This chapter follows a nanobody directed at a DUF3572 domain-containing protein from Rhodobacterales; the target chain shown may be one domain of it. Every structure and every binding outcome below comes from computation, and nothing has been measured at the bench. Residues are numbered sequentially along each chain, not by an antibody numbering scheme.

Target sequence: MKNKEYAEVKALEALNWLSKNPDRLADFLHLNGASISDIFERSKDPEFLVFIIEYCLSSDEIAIECSYALSIKPEELMEILSLLPGGDSYNWT

Starting nanobody sequence: QVQLVESGGGLVQPGGSLRLSCAASGSDSNLILMGWYRQAPGEQRESVASMFSGDLTDYADSVKGRFTISRDNAKNTVALQMNSLKPEDTAVYYCHALFIRRYSLEDYWGQGTQVTVSS

Modelled complex:
């Protein structure tokens, strides 16, 4: 059964994927008005994982790349978002 | 267990250079960020330079053009080349690493190395 813990694990896997894809990471940081040094402090924000999954959902191309790296289907990203703290505010569920 | 070991601090005259090194022991999988912070007496700890595993870097404005963070060719090791040192760079410099664990982000700090810039 998918739950909050599963969604958090998947969002951390997405962050790991970003950490190995510098062009995507730079894009994510730019969209969020953040620098690399901000990642640690931002990671204390409960909505940090939401921002990662929202980035992955920002285009079909990114969603396909991210979901492949996570070994999930692209449509599962929306379910993950809905399970994360603050993720249901986007009316995706 | 991850341990961070800094080296390379010391006393140098203004305008001089130092090179700090930080080695992370333990697992090198799931490492996402390494960087340097510094803390002067009576001040808050501040970010100096950070490096993501994919060579993406960031610098505090006060050190841009003078400091260079780099990965030496060994895994989980970062260096900070500090050129054109000023008295205001005097601080304890800390290595910092951020890892992804199964259920959390975990960070680790070194013990710190003193850098003193004085005539």
């Amino acid at each position: 059964m998918k739950n909050k813990e599963y969604a958090e694990v998947k969002a951390l896997e997405a962050l790991n994927w970003l950490s190995k894809n510098p062009d995507r990471l730079a894009d994510f940081l730019h969209l969020n008005g953040a620098s690399i040094s901000d990642i640690f402090e931002r990671s204390k924000d409960p909505e940090f994982l939401v921002f990662i999954i929202e980035y992955c959902l920002s285009s079909d191309e990114i969603a396909i790349e991210c979901s492949y790296a996570l070994s999930i289907k692209p449509e599962e990203l929306m379910e993950i978002l809905s399970l994360l703290p603050g993720g249901d505010s986007y009316n995706w569920t | 267990q991850v341990q961070l070991v800094e080296s390379g601090g010391g006393l140098v005259q203004p305008g001089g250079s130092l090179r700090l090194s930080c080695a992370a022991s333990g697992s090198d999988s799931n490492l996402i960020l390494m960087g340097w912070y510094r803390q002067a007496p009576g001040e808050q700890r501040e970010s100096v330079a950070s490096m993501f595993s994919g060579d993406l870097t960031d610098y505090a404005d006060s050190v841009k053009g003078r400091f260079t963070i780099s990965r030496d060719n060994a895994k989980n090791t970062v260096a900070l080349q500090m050129n054109s040192l000023k008295p205001e760079d005097t601080a304890v410099y800390y290595c910092h690493a951020l890892f992804i664990r199964r259920y959390s982000l975990e960070d680790y700090w070194g013990q710190g190395t003193q850098v003193t810039v004085s005539s």

The nanobody meets a mostly helical surface. Much of it is greasy, with L12, L15, L25, A26, I36, I39 and F40 exposed to the binder, while E5 and E8 add negative charge at one edge and S19 and K20 offer polar and positively charged groups at another. All three binding loops take part. In CDR1, I32 lies against L15 and S19, and L33 against I36. In CDR2, F52 covers S19, L25, I36 and I39, L56 sits over L25, A26 and I36, S50 touches I36, S53 hydrogen-bonds to the backbone of S19, and D58 hydrogen-bonds to S35. In CDR3, I100 and L105 reach the L12 and L15 region, Y103 hydrogen-bonds to E5 and also contacts V9, and H96, L98 and D107 meet F40. This design is the first current lead, and each trial changes one or two binder residues in whichever design leads at the time.

## Trial 1: L56M

The mutation replaces a CDR2 leucine that lies against the target's L25, A26 and I36. Model output for L56M: unaltered binding to the target. The current lead stays as it is. M56 keeps the same three neighbors, probably because methionine is also greasy and of similar size.

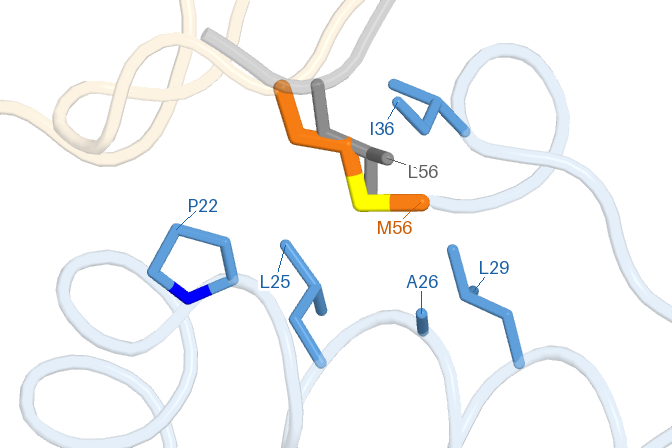
Close-up of L56M, with the old side chain in gray, the new one in orange and the target's P22, L25, A26, L29 and I36 in blue. The close-ups each come from a single predicted structure, whose polar contacts are dashed; the description keeps to bonds found in a majority of the models.

## Trial 2: F52Q and T57Y

Two CDR2 residues change together. F52 spans S19, L25, I36 and I39 on the target, whereas T57 only grazes I36. With F52Q and T57Y, the binder is predicted to hold the target just as tightly, so the current lead is retained. Q52 keeps only L25, and Y57 still does no more than graze I36. Elsewhere in the binder, L33 now reaches I39 and D58 rests against S35; these gains may offset the contacts lost with the phenylalanine.

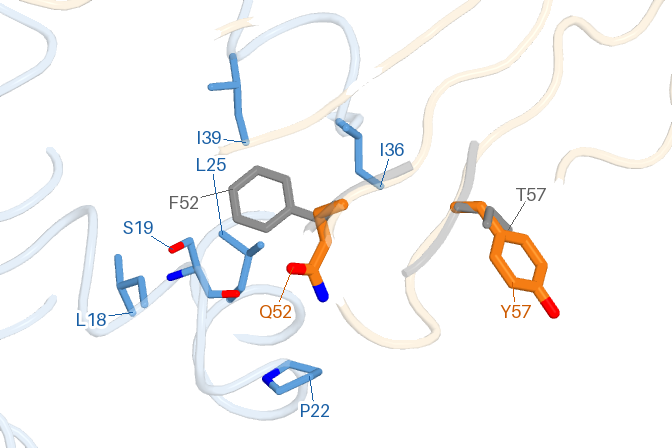
Close-up of F52Q and T57Y, with the target's L18, S19, P22, L25, I36 and I39.

## Trial 3: R101G

R101 is a CDR3 arginine with no lasting contact to the target. A note on R101G: predicted binding stays put, and the current lead is unchanged. G101 comes only marginally near the target's L12, while the binder's S53 gains a hydrogen bond to S19. Removing a side chain that does little at the interface would be expected to cost little.

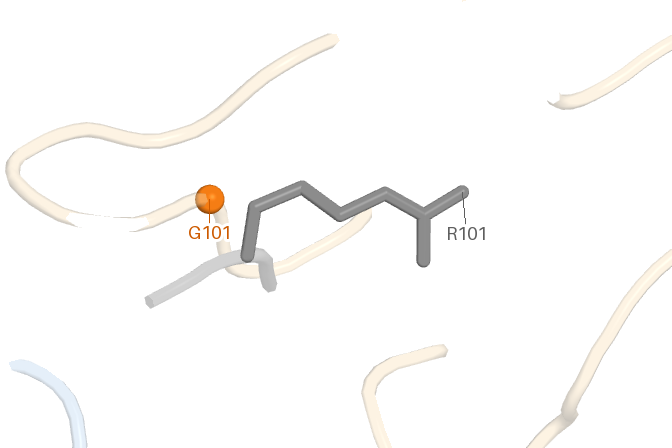
Close-up of R101G, where no target residue is near enough to be drawn.

## Trial 4: Y103R and D107E

Both mutations are in CDR3. Y103 hydrogen-bonds to the target's E5 and lies against E5 and V9; D107 touches F40. Swap in Y103R and D107E and the binder ends up, by prediction, a stronger one. The pair is carried forward as the current lead. R103 forms salt bridges with E5 and E8, E107 keeps the contact with F40, and L56 gains P22. Positive charge facing two glutamates is a likely source of the gain, though the two mutations are not separated here.

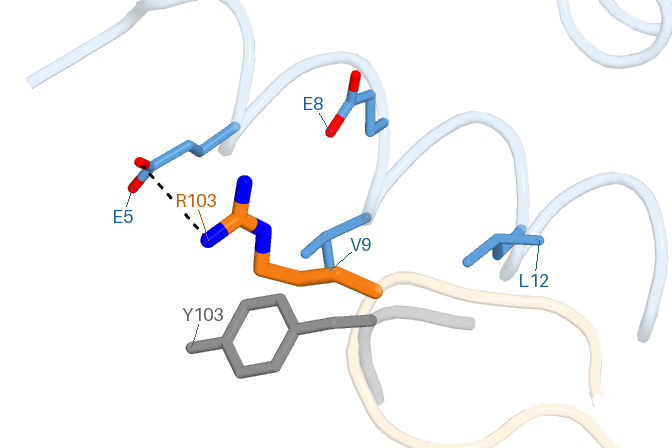
Close-up of Y103R, with the target's E5, E8, V9 and L12.

## Trial 5: N30Y and G54K

N30, in CDR1, just brushes the target's N16. G54, in CDR2, shares a backbone-to-backbone hydrogen bond with S19. Bearing the N30Y and G54K substitutions, the binder is predicted to bind the target far less strongly, and the current lead stands. The model cannot place either new side chain with confidence, so there are no reliable new contacts to read. Lysine would bring positive charge close to the target's K20, which may contribute, but the blame cannot be divided between the two mutations.

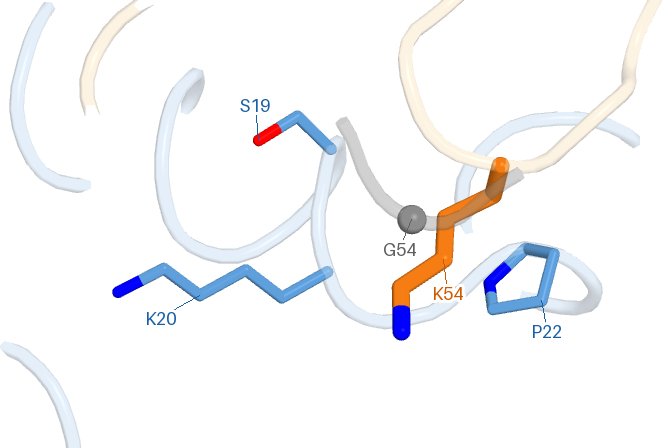
Close-up of G54K, with the target's S19, K20 and P22.

## Trial 6: I32S

I32 is a CDR1 residue resting against the target's L15, N16 and S19. Model output for I32S: severely impaired binding to the target. The current lead is kept. S32 holds no lasting contact. The G54 hydrogen bond to S19 disappears, as do L56's contact with P22 and I100's with L12, although L33 and Y37 pick up F40 and L33 also meets I36. The likely reason is that small, polar serine cannot replace the greasy surface that isoleucine offers L15.

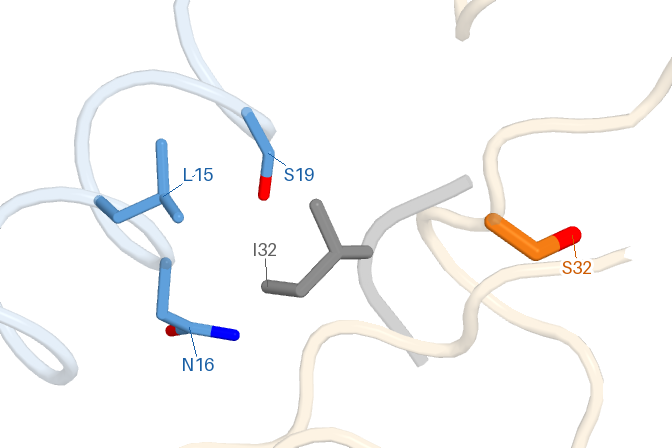
Close-up of I32S, with the target's L15, N16 and S19.

## Trial 7: G54Q

This mutation returns to G54 alone, the CDR2 glycine whose backbone hydrogen-bonds with the backbone of the target's S19. With G54Q, the binder appears, in the model, to hold the target less tightly, and the current lead remains. Q54 makes no lasting contact of its own, the hydrogen bond to S19 is gone, and I32 no longer reaches N16. The added side chain may be what disturbs this close approach.

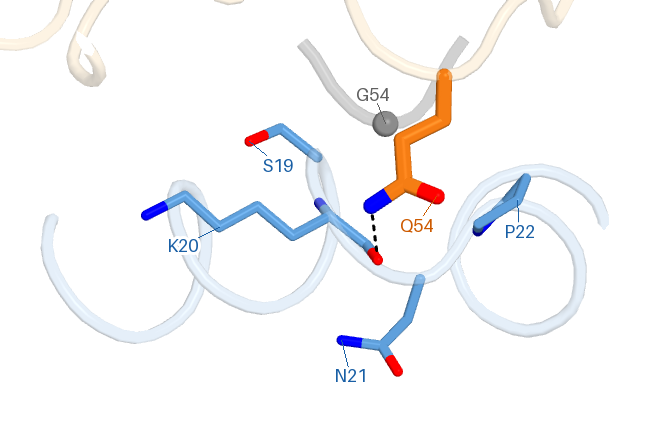
Close-up of G54Q, with the target's S19, K20, N21 and P22.

## Trial 8: L56W and R103F

L56 in CDR2 lies over the target's P22, L25 and A26; R103 in CDR3 pairs with E5 and E8. A note on L56W with R103F: predicted binding goes down, and by a wide margin. The current lead is not replaced. W56 shifts to A26, L29 and I36, F103 touches only V9, and the G54 hydrogen bond to S19 is lost. Phenylalanine cannot form the salt bridges, which plausibly hurts, but the share owed to the bulky tryptophan is unknown.

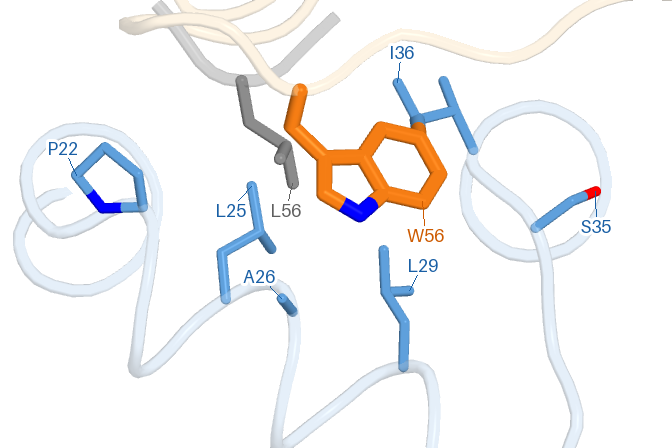
Close-up of L56W, with the target's P22, L25, A26, L29, S35 and I36.

## Trial 9: R103Y and E107I

R103 is salt-bridged to the target's E5 and E8, and E107 lies against F40. The first mutation restores the tyrosine of the starting design; the second puts a greasy residue where an acid sits. Swap in R103Y and E107I and the binder ends up a weaker one in the prediction, so the current lead holds. Y103 meets only V9, while I107 touches F40 and K44. L33 and Y37 gain contacts, but I32, G54 and L56 each lose one. Loss of the charge pairing is the likeliest cause, although the mutations were made together.

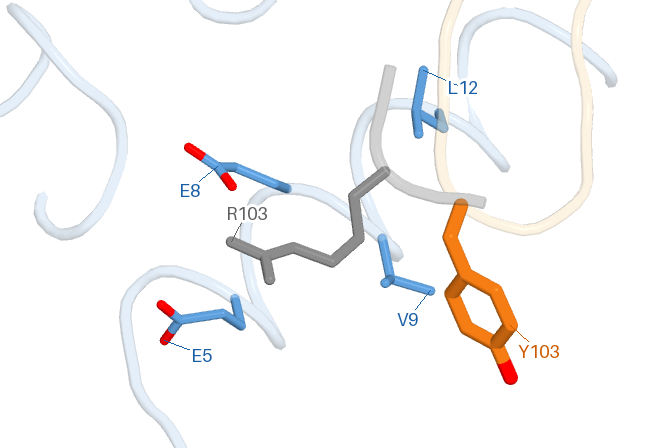
Close-up of R103Y, with the target's E5, E8, V9 and L12.

## Trial 10: G54N

Here G54, still paired backbone to backbone with the target's S19, becomes asparagine. Bearing the G54N substitution, the binder is predicted to bind the target less strongly, and the current lead stays. Yet N54 keeps the backbone hydrogen bond, adds side-chain hydrogen bonds to the backbone of L18 and S19, and lies against S19, K20 and P22. S53 gains a hydrogen bond to the backbone of S19, and L56 loses P22. The contacts do not explain the decline.

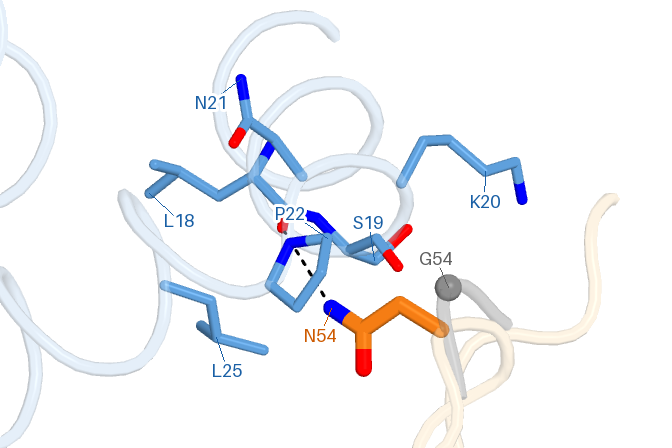
Close-up of G54N, with the target's L18, S19, K20, N21, P22 and L25.

## Trial 11: S50L

S50 is a small CDR2 residue set against the target's I36. Model output for S50L: unaltered binding to the target. The current lead is retained. L50 keeps I36 and adds S37, while S53 gains a hydrogen bond to the backbone of S19. The extra greasy surface is evidently tolerated, but any benefit is too small to appear in the prediction.

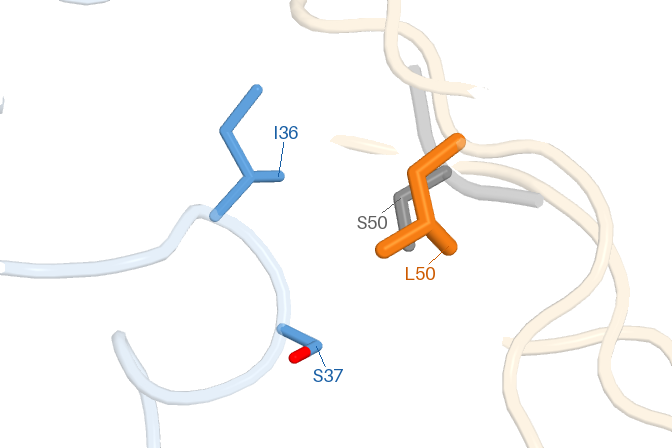
Close-up of S50L, with the target's I36 and S37.

## Trial 12: L105R

L105 is a CDR3 leucine held against the target's L15 and S43. With L105R, the binder appears to bind less tightly by prediction, and the current lead is unchanged. The whole pose shifts. R105 lies against L12 and K44 and hydrogen-bonds to the backbone of K44; F52 trades L25 and I36 for L15 and F40, S50 gains F40, and I32 loses S19. A charged side chain in place of a greasy one, close to a lysine of like charge, is a probable reason.

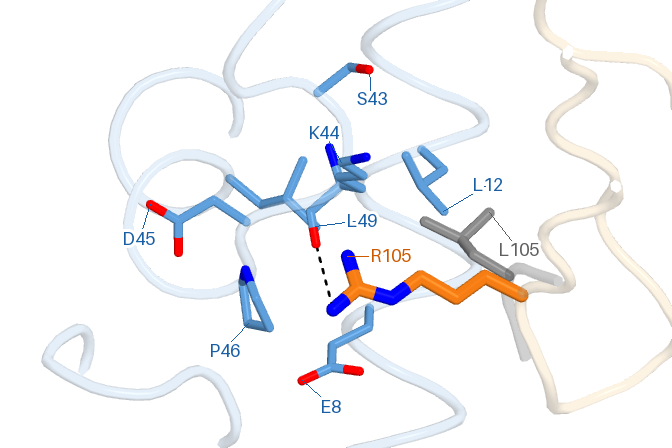
Close-up of L105R, with the old binder laid onto the new pose and the target's E8, L12, S43, K44, D45, P46 and L49.

## Trial 13: G54Y and R102P

G54 again offers its backbone hydrogen bond to the target's S19, while R102 in CDR3 only skims V9 and L12. A note on G54Y with R102P: predicted binding goes down. The current lead stands. Y54 finds no lasting partner and the hydrogen bond to S19 is lost, P102 skims the same two residues as before, I32 loses N16 and L56 loses P22. The large tyrosine may be poorly accommodated, though the proline cannot be excluded as a cause.

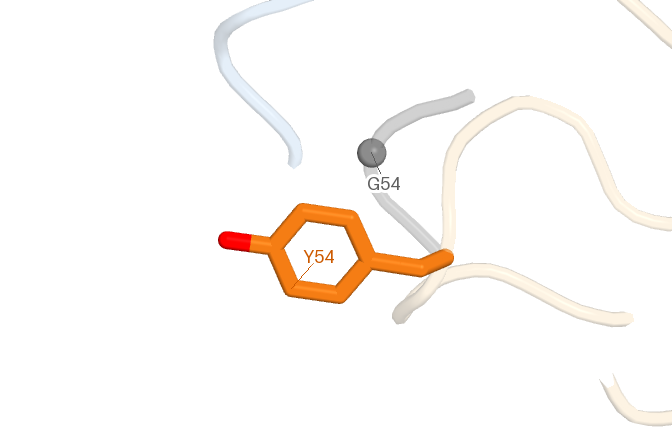
Close-up of G54Y, with the old binder laid onto the new pose and no target residue near enough to be drawn.

## Trial 14: S53D

S53, in CDR2, makes only slight contact with the target's S19 and K20. Swap in S53D and the binder ends up, in the model, performing just like the current lead, which is therefore kept. D53 forms a salt bridge with K20, as expected of opposite charges. That one visible gain does not translate into stronger predicted binding.

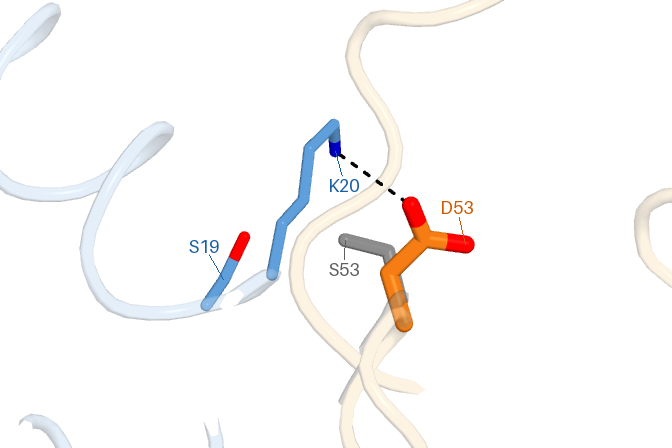
Close-up of S53D, with the target's S19 and K20.

## Trial 15: L98V and L105A

Two CDR3 leucines are trimmed at once. L98 lies against the target's I39, and L105 against L15 and S43. Bearing the L98V and L105A substitutions, the binder is predicted to bind the target far less strongly, and the current lead remains. Neither new side chain is placed with confidence. Both mutations remove greasy surface, a plausible reason for the drop, but their separate costs cannot be told apart.

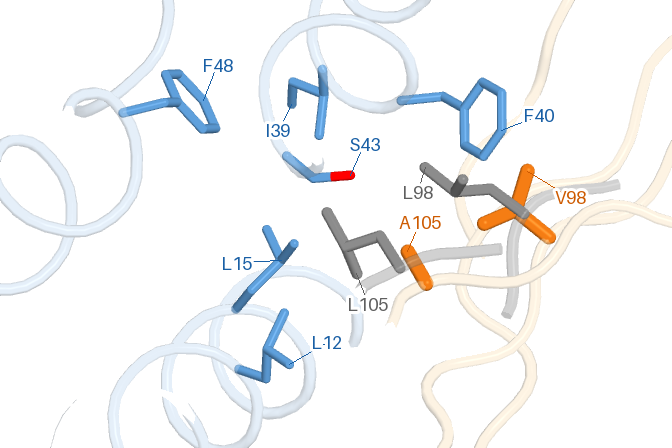
Close-up of L98V and L105A, with the target's L12, L15, I39, F40, S43 and F48.

## Trial 16: L33W

L33 is a CDR1 leucine in marginal contact with the target's I36. Model output for L33W: impaired binding to the target. The current lead is kept. W33 hydrogen-bonds to the backbone of I36 and lies against I39, and S50 gains S37. However, I32 loses N16 and G54 loses its hydrogen bond to S19. The bulk of tryptophan may unsettle its neighbors by more than its own contacts repay.

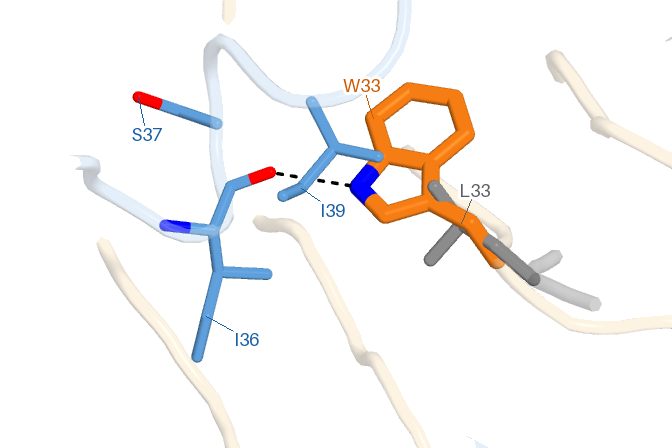
Close-up of L33W, with the target's I36, S37 and I39.

## Trial 17: L56E

L56 covers the target's P22, L25 and A26 from CDR2. With L56E, the binder appears to grip the target less tightly in the prediction, leaving the current lead in place. E56 retains P22 alone. A negatively charged side chain is probably a poor match for this greasy patch.

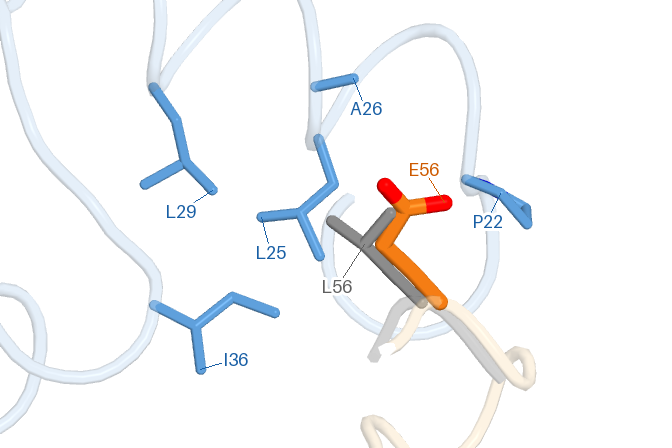
Close-up of L56E, with the target's P22, L25, A26, L29 and I36.

## Trial 18: S53I

S53 once more starts from its light touch on the target's S19 and K20. A note on S53I: predicted binding goes up. The mutation is carried forward, and the design bearing it becomes the current lead. I53 lies firmly against S19 and K20, and L33 gains I36, while I32 gives up N16. The larger, greasy side chain probably helps by covering more of the target than serine does.

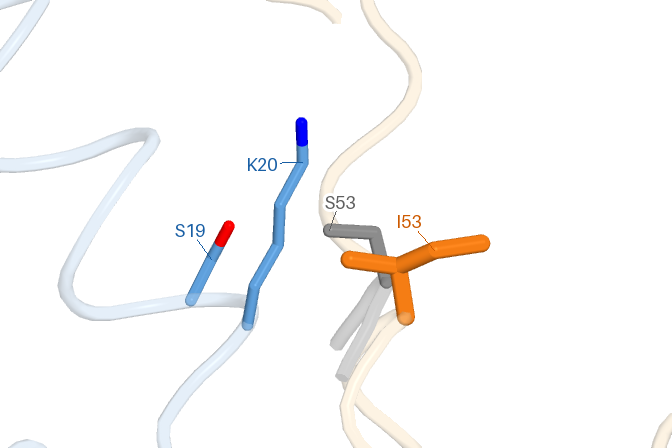
Close-up of S53I, with the target's S19 and K20.

## Trial 19: F52A

F52 is the CDR2 phenylalanine spread over the target's S19, L25, I36 and I39. Swap in F52A and the binder ends up a far stronger one, according to the model, and this design takes over as the current lead. A52 merely grazes S19, L25 and I36. L33 gains I39, and D58 hydrogen-bonds to S35. These contacts do not account for so large a gain, particularly as similar shifts accompany F52Q and T57Y without any predicted benefit.

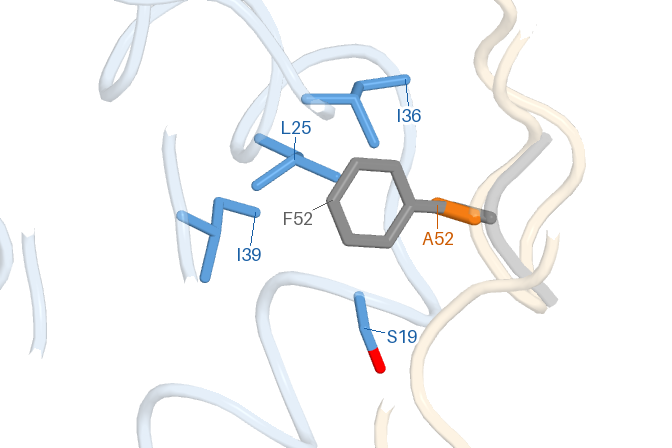
Close-up of F52A, with the target's S19, L25, I36 and I39.

## The resulting design

The best design overall is the one from Trial 19. It carries F52A, S53I, Y103R and D107E, and its predicted binding is far stronger than that of the starting nanobody.

Final nanobody sequence: QVQLVESGGGLVQPGGSLRLSCAASGSDSNLILMGWYRQAPGEQRESVASMAIGDLTDYADSVKGRFTISRDNAKNTVALQMNSLKPEDTAVYYCHALFIRRRSLEEYWGQGTQVTVSS

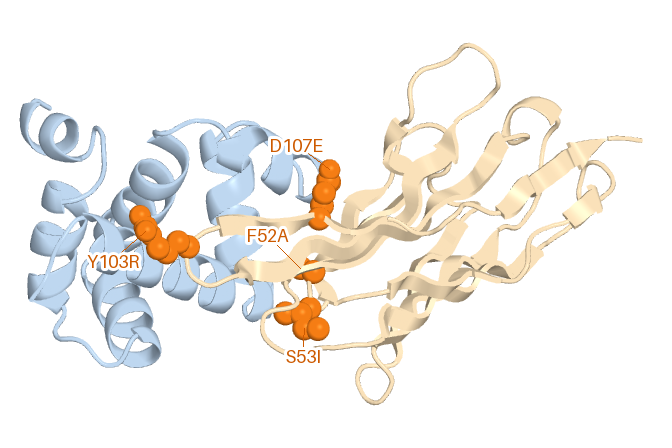
The whole final complex, with the target in pale blue, the binder in pale orange and the side chains that differ from the start as orange spheres.

## What this target wants from a binder

The predictions favor greasy side chains over the target's greasy helices. At binder position 32, isoleucine serves L15 and serine is very costly. At position 56, leucine or methionine suits the patch around L25 and A26, while glutamate is disfavored; tryptophan also fares badly, but only alongside the loss of R103. Position 105 favors leucine over arginine, and trimming it together with L98 is strongly disfavored. At position 33, leucine is preferred to tryptophan.

Facing E5 and E8, the predictions favor arginine at position 103. Every trial touching it agrees, yet each includes a second mutation, so the evidence is consistent without being isolated. Position 107 is never tested alone either.

Position 54 is best left as glycine: all four replacements weaken predicted binding, two of them without a companion mutation. Asparagine does so despite added contacts, a warning against judging a design by its contacts alone.

Position 53 favors isoleucine, whereas aspartate gains a salt bridge to K20 but no predicted strength. Position 52 favors small alanine over phenylalanine, for reasons the contacts leave open. Positions 50 and 101 tolerate the single changes tried. I100 and D58 keep their contacts in the final design, with L12, L15 and N16 and with S35 and I36 respectively, but neither is varied, so their importance remains an inference.